How do you cover a patch of exposed hydrocarbon when there are charged side chains along its edge? That is the problem on this GPW/gp25 family protein, where a largely helical surface presents leucine, valine and methionine alongside glutamate and arginine. The candidate is a 66-residue minibinder with three helices.

Target sequence: MQIAFPYTFDANRSTALAIGPAHVRQMLEQLLFTMPGERVNRPDFGCGIQRMVFAPQSTEVMATLQALVESEIHRWMGDVISLRKLEVFSEDATLRVLLEYQLPRDNTVRAERFERTV

Starting binder: STLMLFLEAAGAETTEEKVRAIRQLMDGLRQSDIADNPQVQKFLSDLSDELAEAERQLAEERAANN

Structure prediction before any mutation:
């Protein structure tokens, strides 16, 4: 099994329709947890979302964060997935991200869960 | 990006950094495609109050350093 890490973000968006669920999960993980500026050739890539692990979870703060992350997923992966739902929250120094999406070829709803402990 | 500005405001350490970061975040949110979201508008209102307080604190710090 070959893990095709994010050269698809760097080089070729046209391969998006051939990508399976395992690769989509890898792309989502890279987008969510890469710090902006970490990639030399794509310095605007990455959400760095793990930095929110200690942020207050007020309704307006978390709704704003979720909207910003949804916008980044659409920007970088809108040709790969159709995002249906995103939730971000932290608990006991663990950041959790829950999302639901559809692939263009599959039409079924898929869910992914990511966690990072700081 | 506006998300990066969000993260930078959360991590600001000095009053001067806080004032600058909140201003930049508010500008970014106002120009973003999520600006009309009611929760974003509520967050902008809270940031405006926070900015006013941070600006008063910065002025006091500068006066004390004269």
């Amino acid at each position: 099994m070959q893990i095709a890490f994010p050269y698809t973000f760097d080089a070729n968006r046209s391969t998006a329709l051939a990508i399976g669920p395992a690769h989509v999960r890898q792309m989502l993980e890279q987008l969510l947890f890469t710090m902006p500026g970490e990639r030399v050739n794509r310095p605007d890539f990455g959400c760095g979302i793990q930095r929110m692990v200690f942020a207050p979870q007020s309704t307006e703060v978390m709704a704003t964060l979720q909207a910003l992350v949804e916008s980044e997923i659409h920007r970088w992966m809108g040709d790969v997935i159709s995002l249906r739902k995103l939730e971000v929250f932290s608990e006991d120094a663990t950041l959790r991200v829950l999302l639901e999406y559809q692939l263009p070829r599959d039409n079924t709803v898929r869910a992914e869960r990511f966690e990072r402990t700081v | 990006s506006t998300l990066m500005l969000f993260l930078e405001a959360a991590g600001a350490e000095t009053t001067e950094e806080k004032v600058r970061a909140i201003r930049q975040l508010m500008d970014g949110l106002r120009q973003s495609d999520i600006a009309d979201n009611p929760q974003v508008q509520k967050f902008l209102s809270d940031l405006s109050d926070e900015l006013a307080e941070a600006e008063r604190q910065l002025a006091e710090e500068r006066a004390a350093n004269n």

All structures and binding effects here are computed, and none is measured. Each mutant is compared with the parent sequence, meaning the best design so far.

Take F6N with L29I. The binder's Phe6, in helix 1, lies against target Met52, Val61, Leu65 and Leu68, while its Leu29, in helix 2, also meets Leu68. Computationally, this mutant binds far less favorably than the parent sequence, and no reliable complex emerges. Asparagine is probably too small and polar for that greasy patch, although L29I may contribute.

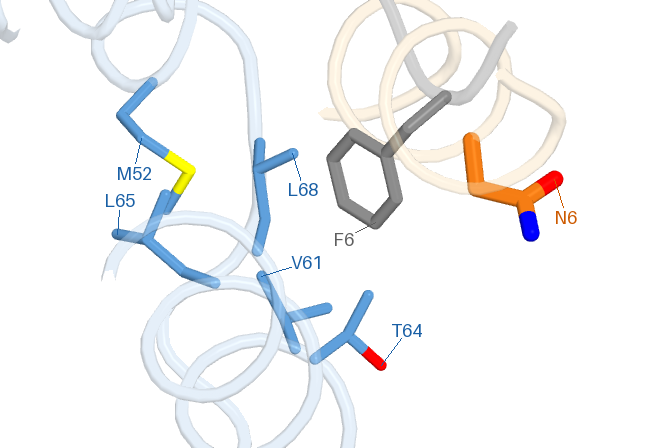
F6N beside target Met52, Val61, Leu65 and Leu68, with the old side chain gray, the new one orange and the target's residues blue. Here and below, any dashes link polar atoms that lie close in one sampled model; some don't hold up in repeat predictions, and the text doesn't count them.

Next come L29F, K42R and D46K. The binder's Leu29 touches target Leu68, and in helix 3 its Lys42 rests against target Glu60, with Asp46 holding a like charge nearby. For this binder, the combination is predicted to hinder binding severely. Reversing the charge looks sensible on paper, but with no dependable pose, any benefit cannot be separated from the effects of the bulkier residues at 29 and 42.

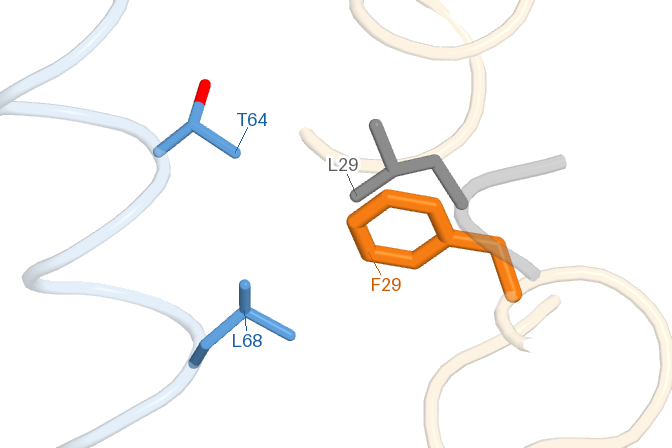
L29F with target Thr64 and Leu68.

F6W, L29I and Q39L change the binder's ring on the hydrophobic patch, its leucine beside target Leu68, and the helix 3 glutamine that meets target Glu60 and Ala63. In this binder, they sharply reduce modelled binding. The placement is uncertain, so crowding by the larger tryptophan is only one possible cause.

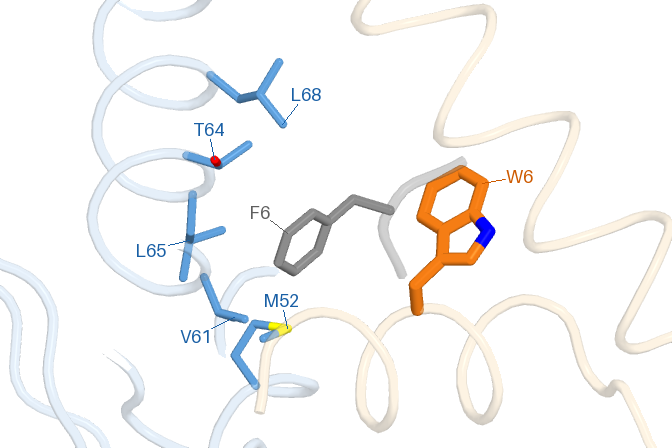
F6W laid onto the earlier design's pose, near target Met52, Val61, Leu65 and Leu68.

Now consider M4I and V40L. The binder's Met4, in helix 1, touches Pro36 in a target loop, and its Val40, in helix 3, sits against target Thr64. As for the consequences, predicted binding worsens greatly, with no convincing arrangement of the chains. Both mutations stay hydrophobic, which suggests that shape matters at one or both positions.

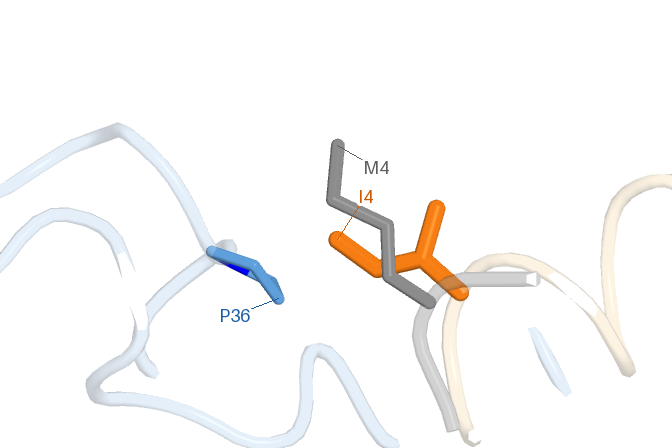
M4I next to target Pro36.

F6R with Q39S replaces the ring facing target Met52, Val61, Leu65 and Leu68, and shortens the side chain by target Glu60 and Ala63. So here's the deal with this mutant: it is expected to bind much worse. It has no trustworthy pose, and the cost of burying arginine's charge among nonpolar groups is a likely contributor.

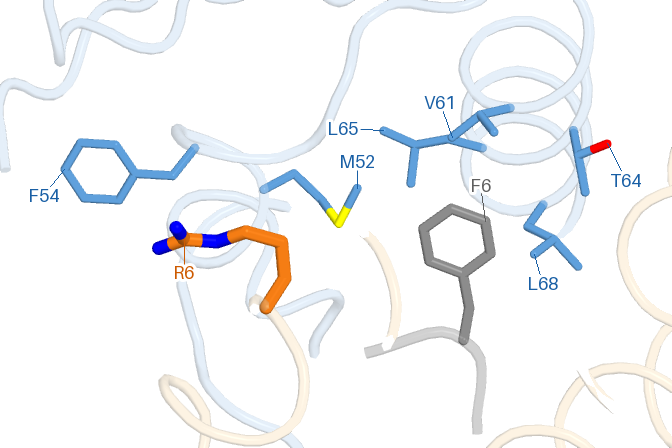
F6R overlaid on the earlier design's pose, with target Met52, Phe54, Val61, Leu65 and Leu68.

Another mutant combines L5E, D46S and E60A. The binder's Leu5 and its own Glu60 make no steady contact with the target, whereas its Asp46 sits near the target's Glu60. In the calculations, this mutant compares favorably with the parent sequence. The new Ser46 hydrogen-bonds to target Glu60, and binder Leu29 gains contact with target Thr64. Trading charge repulsion for a neutral hydroxyl is a plausible explanation, though D46S is not tested alone. All three mutations enter the parent sequence.

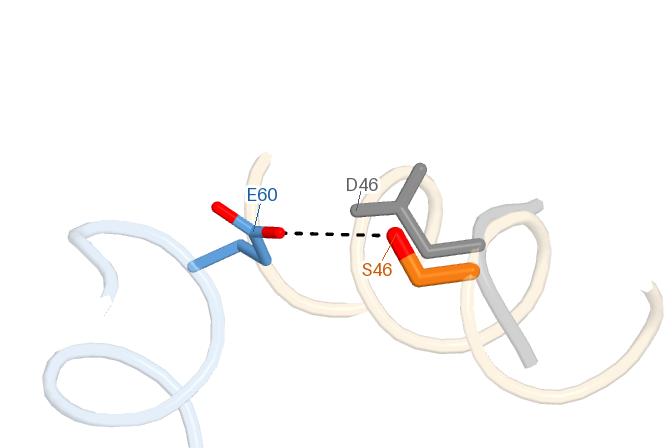
D46S beside target Glu60.

On that background come F6Y, A10G and F43Y. The binder's Phe6 covers the hydrophobic patch, its Ala10 grazes target Ala55, and its Phe43, in helix 3, lies across target Glu60, Val61 and Thr64. This set greatly hinders predicted binding and leaves no well-defined complex. The added hydroxyls may be costly to bury, and glycine may loosen helix 1.

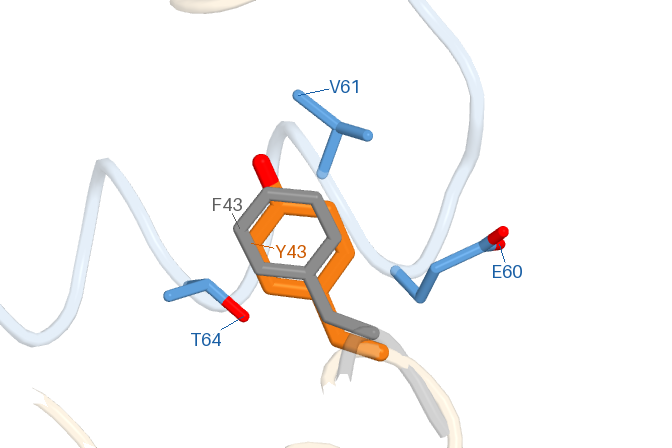
F43Y placed on the earlier design's pose, with target Glu60, Val61 and Thr64.

F6Y also appears with L7Q and L29M. Next to the Phe6 ring, the binder's Leu7 touches target Pro36, Gly48, Arg51 and Met52, while its Leu29 meets target Thr64 and Leu68. Together the mutations reduce computed binding steeply. No new contacts can be assigned with confidence, but making adjacent helix 1 residues more polar probably weakens its hydrophobic face.

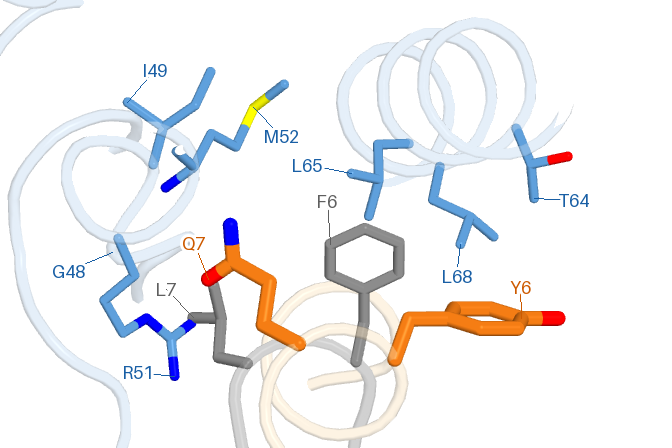
F6Y and L7Q among target Gly48, Arg51, Met52, Leu65 and Leu68.

V40N and K42L alter helix 3, where the valine contacts target Thr64 and the lysine contacts target Glu60. The predicted consequence is much poorer binding, without a settled pose. Asparagine puts an amide where hydrocarbon used to fit, and leucine removes a positive charge beside an acid, so either could be responsible.

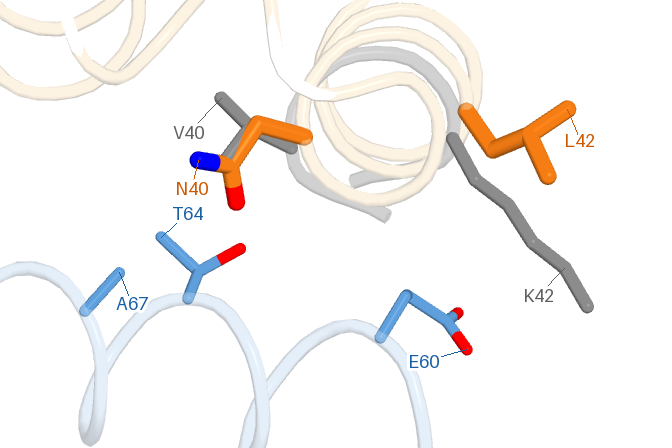
V40N and K42L on the earlier design's pose, near target Glu60, Thr64 and Ala67.

What about L3V with M4F? The binder's Leu3, in helix 1, nestles against target Cys47, Leu68 and Val69, and its Met4 touches target Pro36. Here the model says the mutant binds far worse. Val3 keeps those partners and adds target Glu72, Phe4 reaches target Met35, Pro36 and Arg51, and binder Ser1 hydrogen-bonds to the backbone of target Gly46. However, the binder's Phe6 trades target Met52 for Thr64, its Leu29 leaves Thr64, and its Gln39 leaves Ala63. The local gains may come at the price of shifting the rest of the interface.

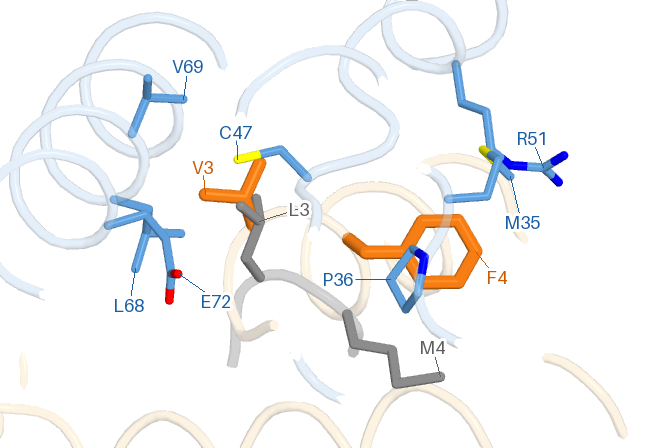
L3V and M4F with target Met35, Pro36, Cys47, Arg51, Leu68 and Val69.

L3F and F43L put a ring in place of the leucine by target Cys47, Leu68 and Val69, and do the reverse by target Glu60, Val61 and Thr64. For this binder, the exchange is computed to hinder binding badly. Both positions keep their partners, Phe3 adds target Glu72, and binder Asp33 hydrogen-bonds to target Ser71. Yet binder Leu29 loses target Thr64 and Leu68, perhaps because the altered packing holds helix 2 away.

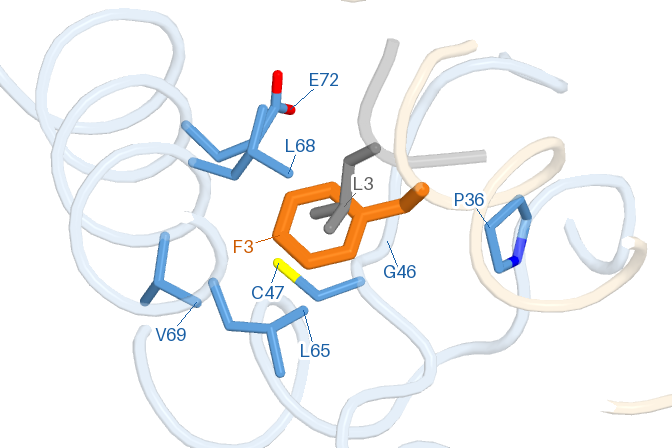
L3F near target Cys47, Leu68, Val69 and Glu72.

M4T and Q24R change the binder's methionine at target Pro36 and a helix 2 glutamine with no persistent target contact. In this binder, the pair boosts predicted binding. Thr4 still touches Pro36, and Arg24 finds no steady partner on the target. Binder Ala10 settles against target Ala55, while binder Phe6 loses target Met52. Helix 1 may be seated a little differently, but the contacts give no clear explanation. Both mutations are carried forward.

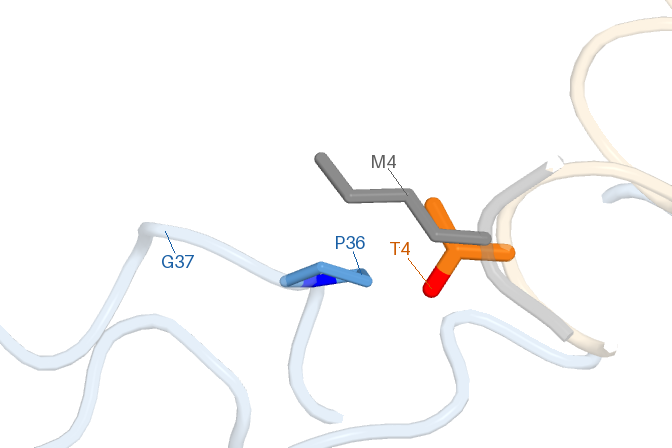
M4T beside target Pro36 and Gly37.

Now take F6M, E8H and F43Y. In this parent sequence, Phe6 contacts target Ala55, Val61, Leu65 and Leu68, Glu8 just brushes target Arg51, and Phe43 covers target Glu60, Val61 and Thor64. The computed result is that binding worsens drastically, with no credible docking. Flexible methionine may be a poor substitute for a flat ring, though the added hydroxyl and the lost negative charge are also suspects.

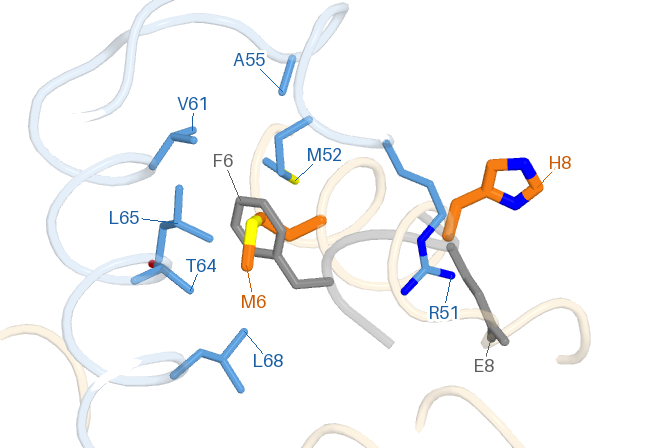
F6M and E8H with target Arg51, Ala55, Val61, Leu65 and Leu68.

L3Q with E8Y replaces the binder's leucine against target Cys47, Leu68, Val69 and Glu72, plus its glutamate at the fringe of target Arg51. The upshot is a mutant predicted to bind much worse. Its position on the target is unresolved, but a glutamine amide would plausibly be unwelcome in that mostly nonpolar spot.

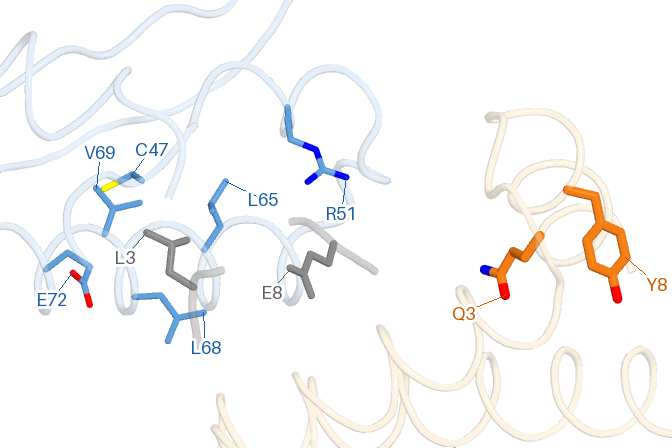
L3Q and E8Y laid onto the earlier design's pose, near target Cys47, Arg51, Leu68, Val69 and Glu72.

T4M restores methionine where the binder's threonine touches target Pro36, and D49S changes a helix 3 residue without steady target contact. Computationally, this mutant binds less well than the parent sequence. Met4 retains Pro36, binder Phe6 regains target Met52, and binder Ser46 recovers a hydrogen bond to target Glu60 that had lapsed. Meanwhile, binder Leu3 loses target Val69 and Glu72, and binder Ala10 loses target Ala55. This fits the idea that threonine seats helix 1 better, although D49S prevents a clean comparison.

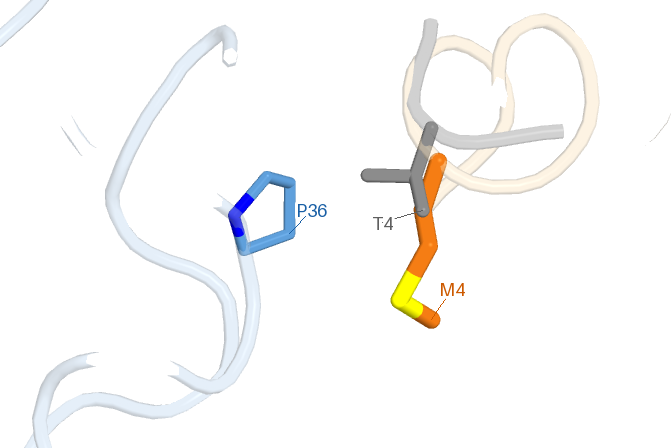
T4M next to target Pro36.

L3M and V40N alter the binder's contacts with target Cys47, Leu68, Val69 and Glu72 on one side, and with target Thr64 on the other. The pair is expected to hinder binding heavily, and no clear binding mode appears. Both mutants containing V40N fare poorly, which casts suspicion on the asparagine without clearing the methionine.

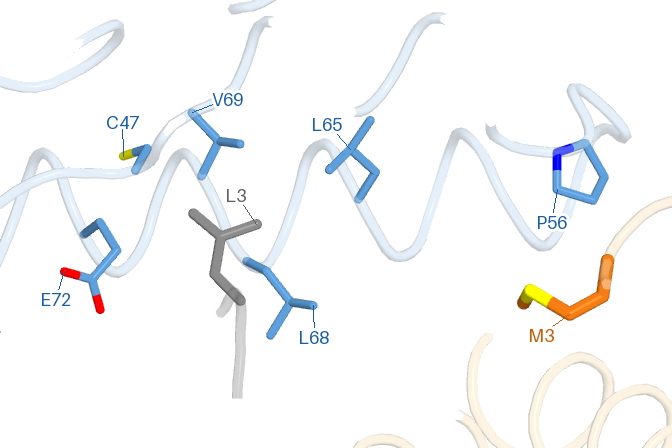
L3M overlaid on the earlier design's pose, with target Cys47, Leu68, Val69 and Glu72.

G11A and N37K change a helix 1 glycine and a loop asparagine, neither in regular contact with the target. In this binder, they boost modelled binding. Ala11 now rests against target Arg51, Lys37 makes no steady contact, and binder Thr4 lets go of target Pro36. The new methyl group may both add packing and stabilize the helix, though a contribution from the lysine cannot be excluded. Both mutations are kept.

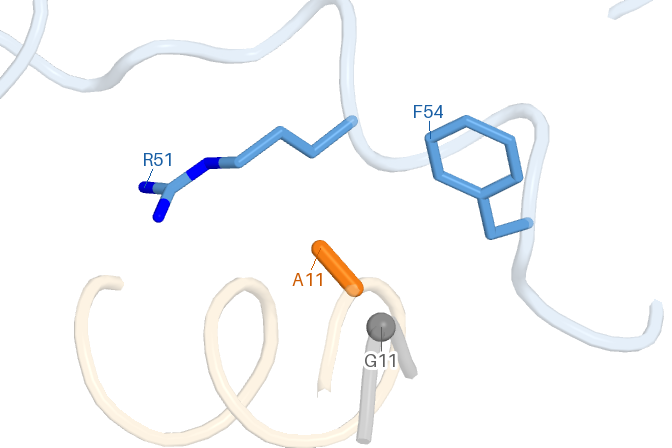
G11A beside target Arg51 and Phe54.

The best design overall therefore carries M4T, L5E, G11A, Q24R, N37K, D46S and E60A. It is predicted to bind far better than the starting binder, with a confidently modelled interface.

Final binder: STLTEFLEAAAAETTEEKVRAIRRLMDGLRQSDIADKPQVQKFLSSLSDELAEAERQLAAERAANN

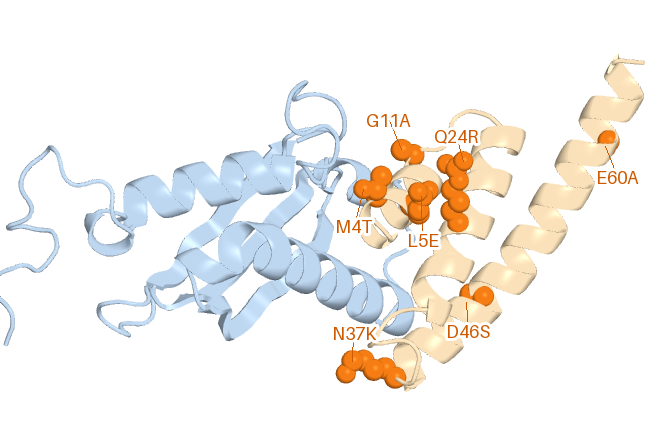
The whole final complex, with the target pale blue, the binder pale orange and side chains that differ from the start as orange spheres.

What the predictions favor is a closely fitted hydrophobic face. On helix 1, that means Leu3 against target Cys47, Leu68, Val69 and Glu72, Phe6 against target Ala55, Val61, Leu65 and Leu68, and Leu7 against target Arg51 and Met52. The binder's Thr2, Leu29 and Ile34 also gather around target Leu68. On helix 3, Val40 and Phe43 cover target Thr64, while Gln39 and Lys42 offer polar or positive side chains beside target Glu60.

Around the rim, the predictions favor small residues: alanines at binder positions 10 and 11 facing target Phe54, Ala55 and Arg51, threonine at 4, and a neutral serine at 46, even though its hydrogen bond does not persist in the final model. They argue against an acid near target Glu60, and against adding polarity or changing shape at binder positions 3, 6, 29, 40 and 43, even conservatively. Because the mutations all come in groups, these preferences are inferred from recurring patterns, with the most repeated support for keeping Phe6.